A protein surface that mixes exposed hydrocarbon with charged groups poses a double problem: a binder must cover the greasy side chains without stranding the charges beside them. The largely helical site considered here, on a bacterial anti-sigma factor antagonist, was such a surface, and the binder was a nanobody. All structures were computed, and every verdict on binding came from assessing those models rather than from measurement.

The target sequence was: MDIRSAGDVKIPVIIPRVDAHTAKEVEAKLNDLVNGGSKRIVCDFSQNDYISSAGLRVFLQMLKIMQKSGGKIVLCSLKPQVKEVFDMAGFSQLFRIFDTEEDAVKEL

The starting nanobody was: QVQLVETGGGLVQPGGSLRLSCTASGFLVEFFHPTWYRQAPGKQRELVAVINSEDGSTNYTDSVRGRFTISRDNTKNMVYLQMNSLKPEDTAVYYCNVDLIKSWGQGTQVTVSS

The two are predicted to dock like this:
Amino acid sequence: MDIRSAGDVKIPVIIPRVDAHTAKEVEAKLNDLVNGGSKRIVCDFSQNDYISSAGLRVFLQMLKIMQKSGGKIVLCSLKPQVKEVFDMAGFSQLFRIFDTEEDAVKEL
Amino acid sequence: QVQLVETGGGLVQPGGSLRLSCTASGFLVEFFHPTWYRQAPGKQRELVAVINSEDGSTNYTDSVRGRFTISRDNTKNMVYLQMNSLKPEDTAVYYCNVDLIKSWGQGTQVTVSS
Repeated sequence: MDIRSAGDVKIPVIIPRVDAHTAKEVEAKLNDLVNGGSKRIVCDFSQNDYISSAGLRVFLQMLKIMQKSGGKIVLCSLKPQVKEVFDMAGFSQLFRIFDTEEDAVKEL
Repeated sequence: QVQLVETGGGLVQPGGSLRLSCTASGFLVEFFHPTWYRQAPGKQRELVAVINSEDGSTNYTDSVRGRFTISRDNTKNMVYLQMNSLKPEDTAVYYCNVDLIKSWGQGTQVTVSS
């Protein structure tokens, strides 16, 4: 999973398929960012085609961690089918979701 | 739109049983910690029972332990409270909710009297 930076904003590029098997890798990389002191995270979903319930739990856990630390995590560039999964799970009410990485970075 | 609808309340004699149901929409219960609360007249809302969605463990306030059982059905997006050996002090409006969701339903009235 590639991670880009824009100043102090970290931008993990979410892998194409986040399922029960790959969710552990995503979780580990996000935890590394937080343990490294990152306070501003933009998750780039432009390459992501699929997310399972295990994947959704990873992002929910990260939201809770960031809220406790005073940091922020936002999402961007969700494809319509993935956005629908977030909507149905109720995550669109918890996360700020932007159409583009540029918009997301500007709001942090 | 987040919505929580509690049903199953009613009037019951001491020692009786009721099963409360909670239908959730606008979010998936399986990602949160399902919880029942109750509010008696003139009292603050109190936690009654909770499921930890990560490991499935349950916890109860002392006054209901052994008499109430919380459960859920993730495929129906529902939360339940089985209430046995009901006592007058269980009289309250019962609400379901989950962590991180700030919307509340109307609740369901449970009245235990002879």

Residues were numbered sequentially along each chain, not by an antibody scheme. Initially, Leu28, Phe31 and Phe32 of the binder's CDR1 loop covered a target patch that included Leu56, Leu60, Met88, Ala89, Phe91 and Leu94, while Leu100 and Asp99 of CDR3 met the target around Lys64. Each design was made from, and compared with, the best so far, termed the parent sequence. Swaps always refer to the binder.

The first design combined D99N and L100V in CDR3, and predicted binding was reduced. Asp99 had formed a salt bridge with target Lys64, and Leu100 had rested against target Leu60, Lys64 and Leu94. The swaps removed a charge and shortened a hydrophobic side chain, and the complex could not be modelled reliably.

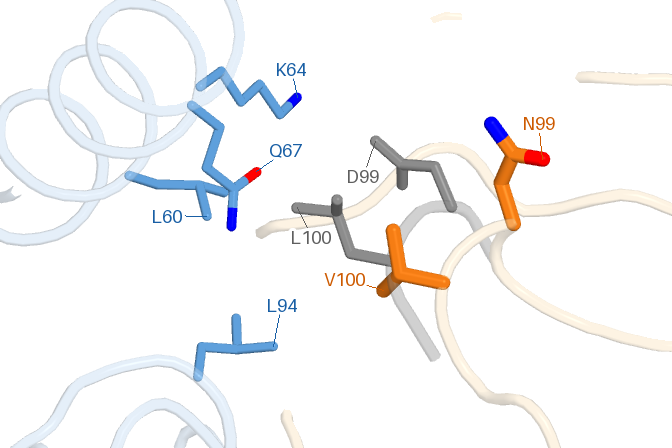
D99N and L100V laid onto the earlier pose near target Leu60, Lys64 and Leu94, with old side chains gray, new ones orange and target residues blue. These views use one predicted model apiece and draw its polar contacts as dashes; the text counts only contacts that most of the models share.

F27Y, in CDR1, also gave a poorer predicted binder. Phe27 had only grazed target Met88, Ala89 and Gly90, and no dependable pose emerged with tyrosine. The added hydroxyl may have been hard to accommodate there, although such faint contacts offered little explanation.

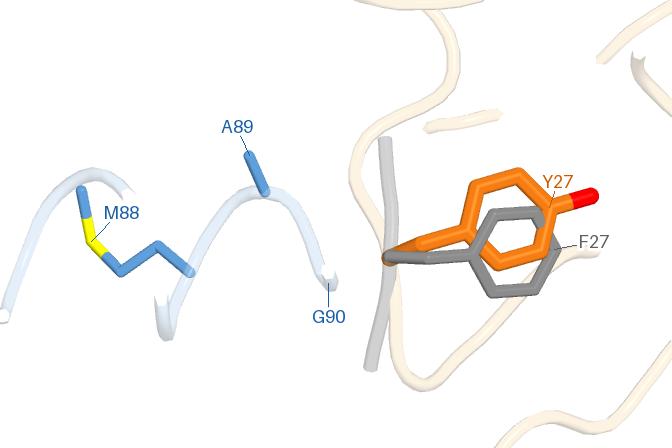
F27Y beside target Met88, Ala89 and Gly90.

With L100V alone, predicted binding was weaker, and the binder's placement was again uncertain. This swap was therefore sufficient for a loss even with Asp99 present. Valine is shorter than leucine and branches near the backbone, so it probably could not span target Leu60, Lys64 and Leu94.

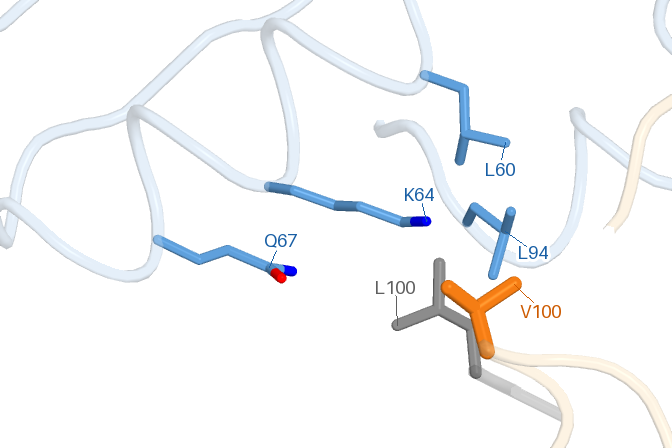
L100V near target Leu60, Lys64, Gln67 and Leu94.

A design carrying G26R and L100M was predicted to bind more tightly. Met100 kept the contacts with target Leu60 and Lys64 and reached Leu63 in place of Leu94, as a long, flexible side chain might. In CDR1, Gly26 had brushed target Gly90 and Gln93, whereas Arg26 lay loosely along the stretch from Asp87 to Gly90. Neither swap could be credited separately, and both entered the parent sequence.

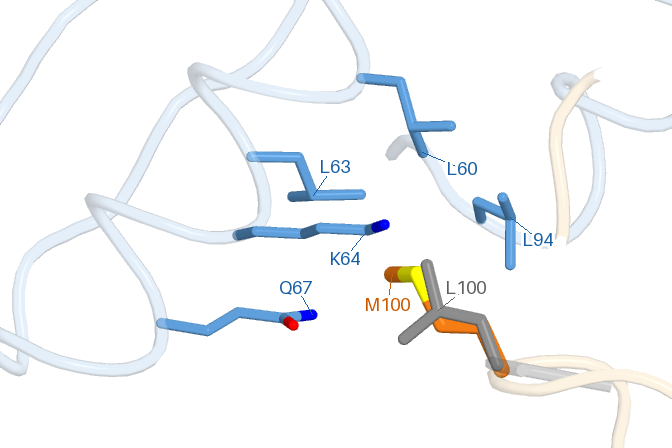
L100M among target Leu60, Leu63, Lys64 and Leu94.

F27L improved predicted binding and was carried forward. Where phenylalanine had merely skimmed the surface, Leu27 formed a main-chain hydrogen bond with the backbone of target Met88. Since that bond involved no side-chain atoms, the smaller residue presumably helped indirectly, by letting the loop settle against the target.

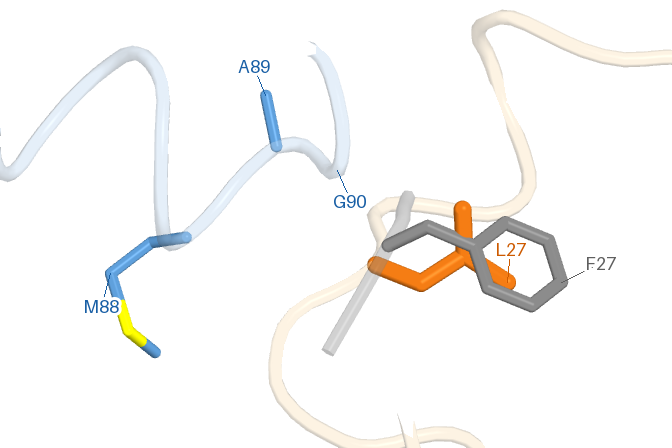
F27L alongside target Met88, Ala89 and Gly90.

Pairing F31G with S103F, in CDR3, produced a large predicted loss. Phe31 had lain against target Ser53, Leu56, Arg57, Ala89 and Phe91, while Ser103 had scarcely reached target Gln93. The variant had no trustworthy pose. Stripping the side chain from so central a position was the likelier cause, though the new bulk at 103 could have contributed.

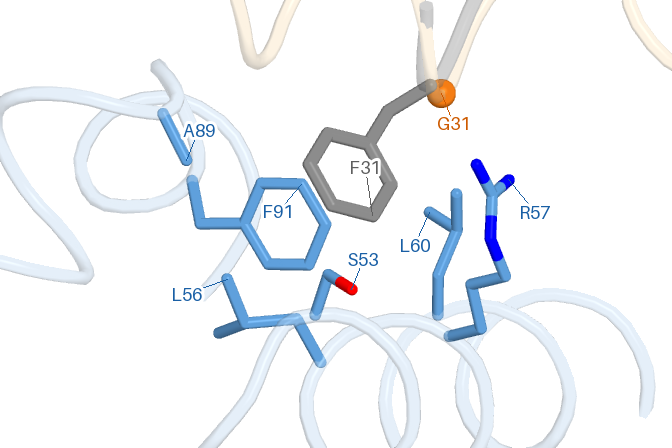
F31G laid onto the earlier pose near target Leu56, Arg57 and Phe91.

For F31N with M100F, predicted binding was much weaker. Asparagine brought a polar amide to the position facing target Leu56 and Phe91. Phenylalanine replaced the pliable Met100, which in the parent sequence touched target Leu60, Leu63, Lys64 and Leu94, with a rigid ring. Either could have explained why no convincing complex was obtained.

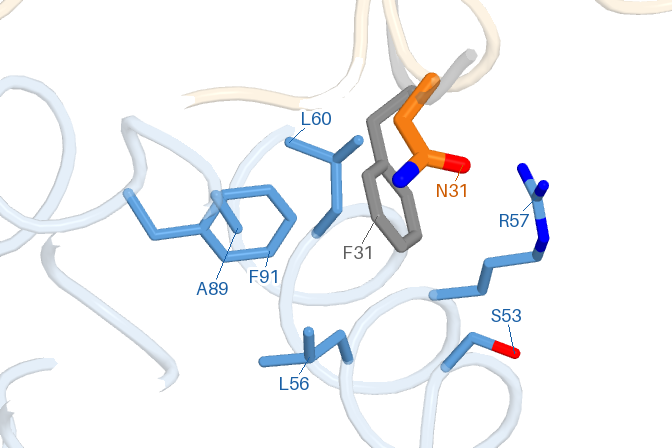
F31N laid onto the earlier pose near target Ser53, Leu56 and Phe91.

R26G together with M100V sharply reduced predicted binding, leaving the pose unresolved. In the current parent sequence, Arg26 formed salt bridges with target Glu84 and Asp87 and leaned on Met88, none of which a glycine could reproduce. Valine at 100 probably repeated its earlier shortfall in reach.

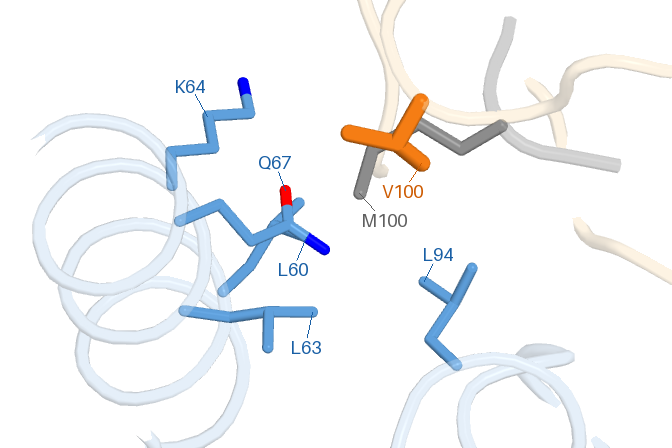
M100V near target Leu60, Leu63, Lys64 and Leu94.

The combination of R26G and E30R was a far poorer predicted binder. Besides removing the arginine from the target's acidic residues, it reversed the charge of Glu30, in CDR1, which had paired with target Arg57. Repulsion between arginines was plausible, but no reliable structure was available to show it.

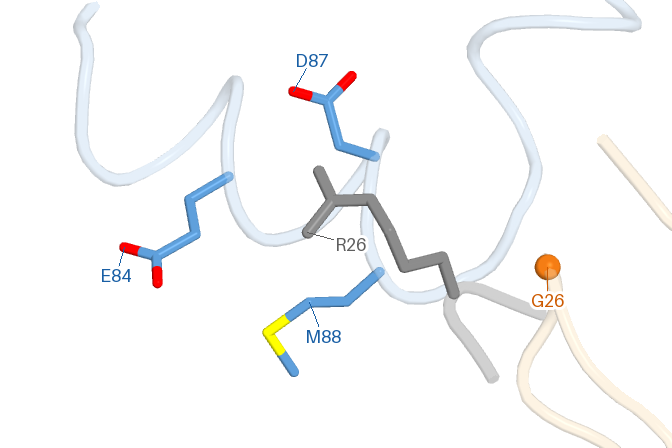
R26G beside target Glu84, Asp87 and Met88.

When E30R was accompanied by L28Y, the predicted loss was again large and the pose indeterminate. Leu28 had nestled against target Ala89 and hydrogen-bonded to it, backbone to backbone, an arrangement that a larger ring might disturb. The recurrence cast suspicion on E30R, although it was never tested alone.

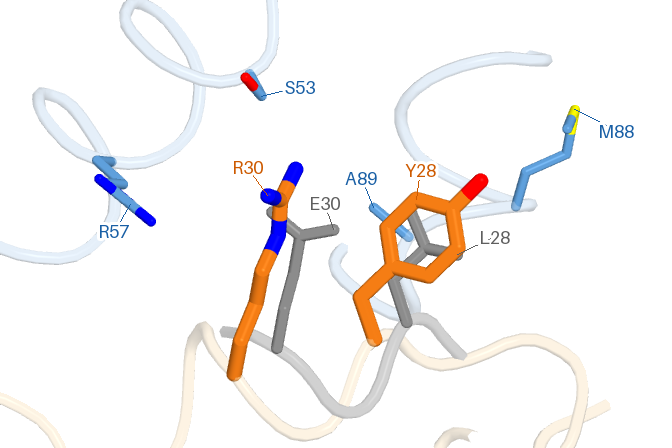
L28Y and E30R near target Ser53, Arg57, Met88 and Ala89.

F31V and H33D, both in CDR1, together gave stronger predicted binding and joined the parent sequence. Val31 retained the contacts with target Ser53, Leu56, Arg57 and Phe91, giving up Ala89; position 33 had no persistent contact before or after. Binder Glu30 exchanged its salt bridge for hydrogen bonds to target Ser53 and, through the backbone, Arg57, while binder Val2 left target Gln93. Set beside glycine and asparagine, valine suggested that position 31 needed hydrophobic character but not a ring, though a role for Asp33 could not be excluded.

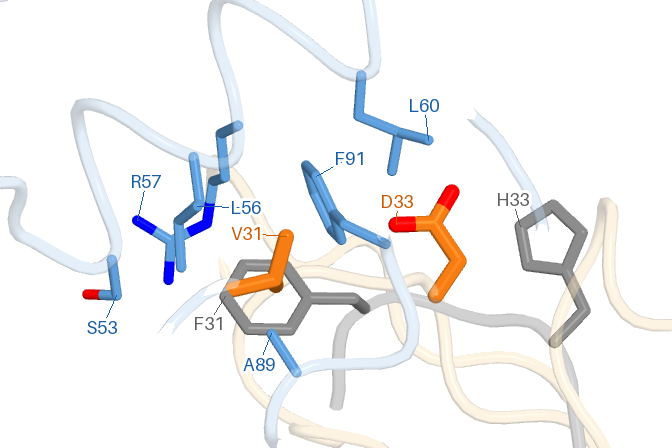
F31V and H33D, with target Ser53, Leu56, Arg57 and Phe91.

Predicted binding was essentially unchanged by F32Y with D99E, and neither was kept. Tyr32 preserved phenylalanine's packing against target Leu60, Phe91 and Leu94 and added a hydrogen bond to the Ala89 backbone. Glu99, despite keeping the negative charge, lost the salt bridge to target Lys64. The effects may have cancelled, or both may have been small.

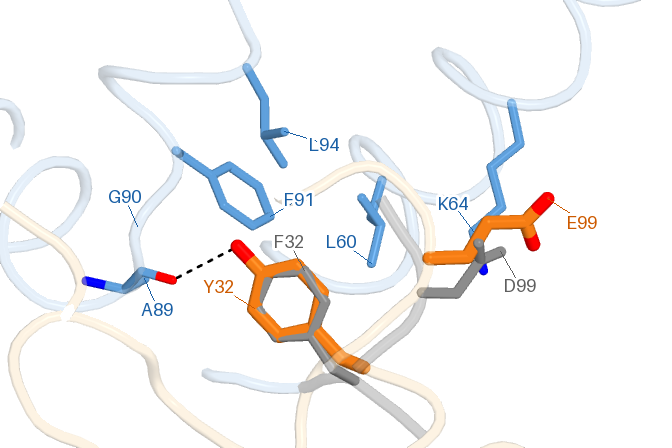
F32Y and D99E near target Leu60, Lys64, Ala89 and Phe91.

Combined with E54L in CDR2, F32Y was predicted to bind more weakly. Tyr32 made the same packing and hydrogen bond, while Leu54 lost the light contact that Glu54 had made with target Arg57 and Gln61. Removing an acid near an arginine may have mattered, but the contacts did not clearly account for the result.

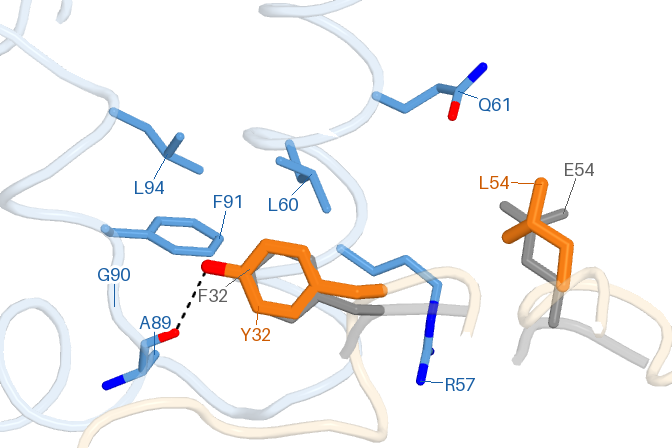
F32Y and E54L near target Arg57, Gln61, Ala89 and Phe91.

S53G, in CDR2, left predicted binding about level. Serine and glycine alike hardly touched target Arg57. Binder Asp33 gained a salt bridge with target Lys64, and binder Glu54 settled against Arg57, but these additions brought no evident advantage and the parent sequence stood.

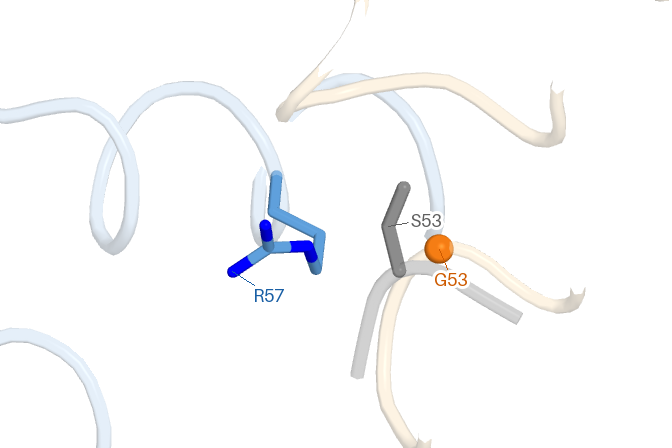
S53G beside target Arg57.

Nor did S53G with E54L appreciably alter predicted binding, and the pair was set aside. Gly53 stayed peripheral, but Leu54 now packed against target Ala54 and Arg57. Binder Val31 and Phe32 gained backbone hydrogen bonds to Arg57, and Val2 returned to target Gln93. In exchange, binder Arg26 and Leu27 released target Met88, and Glu30 lost its bond to target Ser53. Contacts thus seemed to be redistributed, and leucine at 54 was not harmful in every context.

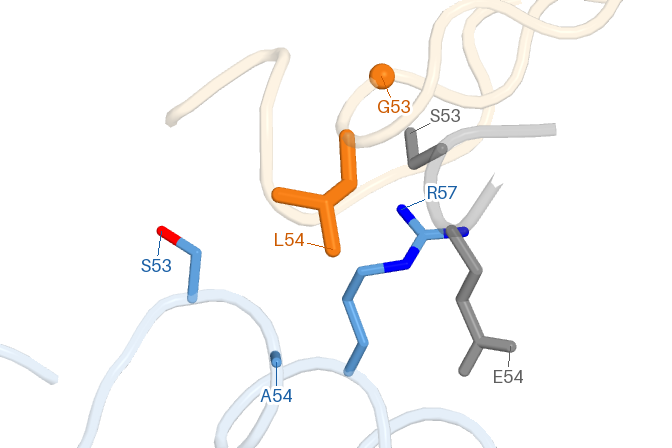
S53G and E54L near target Ser53, Ala54 and Arg57, with the old binder laid onto the new pose.

L27V with D99V greatly weakened predicted binding. Val27 kept the backbone bond to target Met88 and added packing against Gly90, and binder Glu54 gained a hydrogen bond to target Gln61. Val99, however, lost the pairing with target Lys64. Because Glu99 had lost it too without a net penalty, removal of the charge itself, or valine's branching at either position, was a more plausible cause.

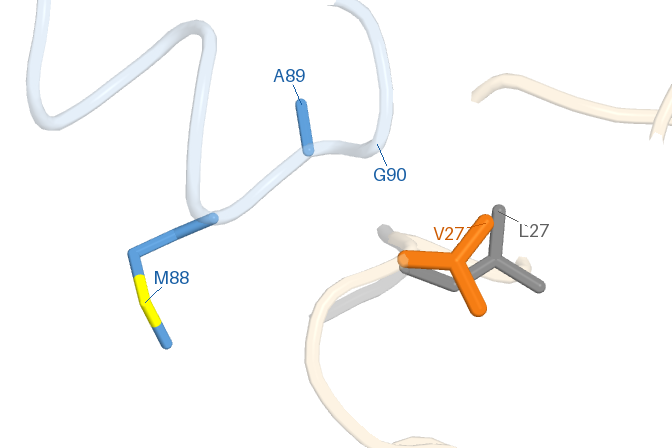
L27V alongside target Met88, Ala89 and Gly90.

The design with R26N and I101T was predicted to bind far more weakly. In this parent sequence, Arg26 packed against target Met88 and shared a backbone hydrogen bond with Gly90; the shorter Asn26 only grazed that region. In CDR3, Thr101 lost the contact that Ile101 had made with target Gln93. Binder Glu54 also came near the like-charged target Glu27, so several losses may have accumulated.

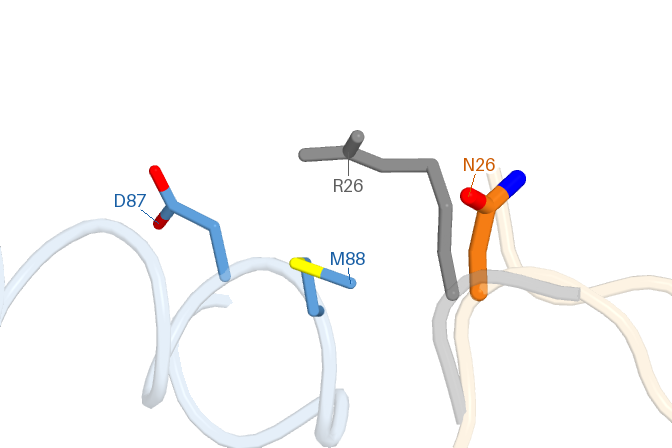
R26N beside target Asp87 and Met88.

The best design overall carried G26R, F27L, F31V, H33D and L100M. It was a far better predicted binder than the starting nanobody, although its modelled interface was only moderately certain.

Its sequence was: QVQLVETGGGLVQPGGSLRLSCTASRLLVEVFDPTWYRQAPGKQRELVAVINSEDGSTNYTDSVRGRFTISRDNTKNMVYLQMNSLKPEDTAVYYCNVDMIKSWGQGTQVTVSS

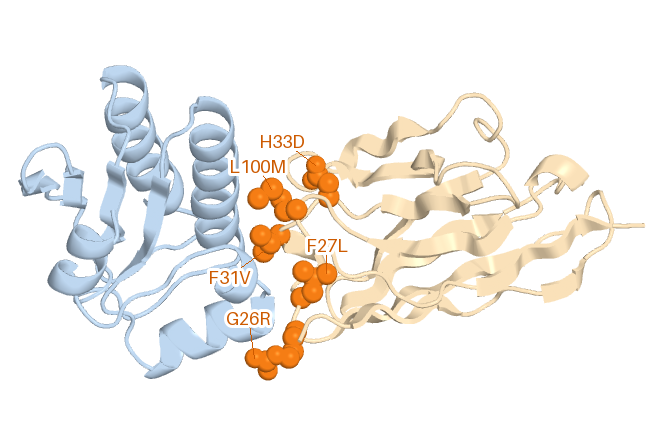
The final complex, with the target pale blue, the binder pale orange and side chains that differ from the start as orange spheres.

Taken together, the predictions favored a CDR1 whose residues 26 to 28 bonded, backbone to backbone, with target Met88 to Gly90, using arginine at 26 and leucines at 27 and 28. They favored hydrophobic cover over the helices: valine at 31 against target Leu56 and Phe91, an aromatic ring at 32 against Leu60, Phe91 and Leu94, and a long, flexible methionine at 100 reaching Leu63. At the rim, they favored acidic residues at binder positions 30 and 99, facing target Arg57 and Lys64, and isoleucine at 101 against Gln93. The CDR2 swaps offered no predicted gain.

The clearest choices to avoid were tyrosine at 27 and valine at 100, each a predicted loss by itself. On the weaker evidence of paired swaps, the predictions also disfavored shortening Arg26, placing a ring at 28 or 100, putting a positive charge at 30, using glycine or asparagine at 31, and neutralizing Asp99.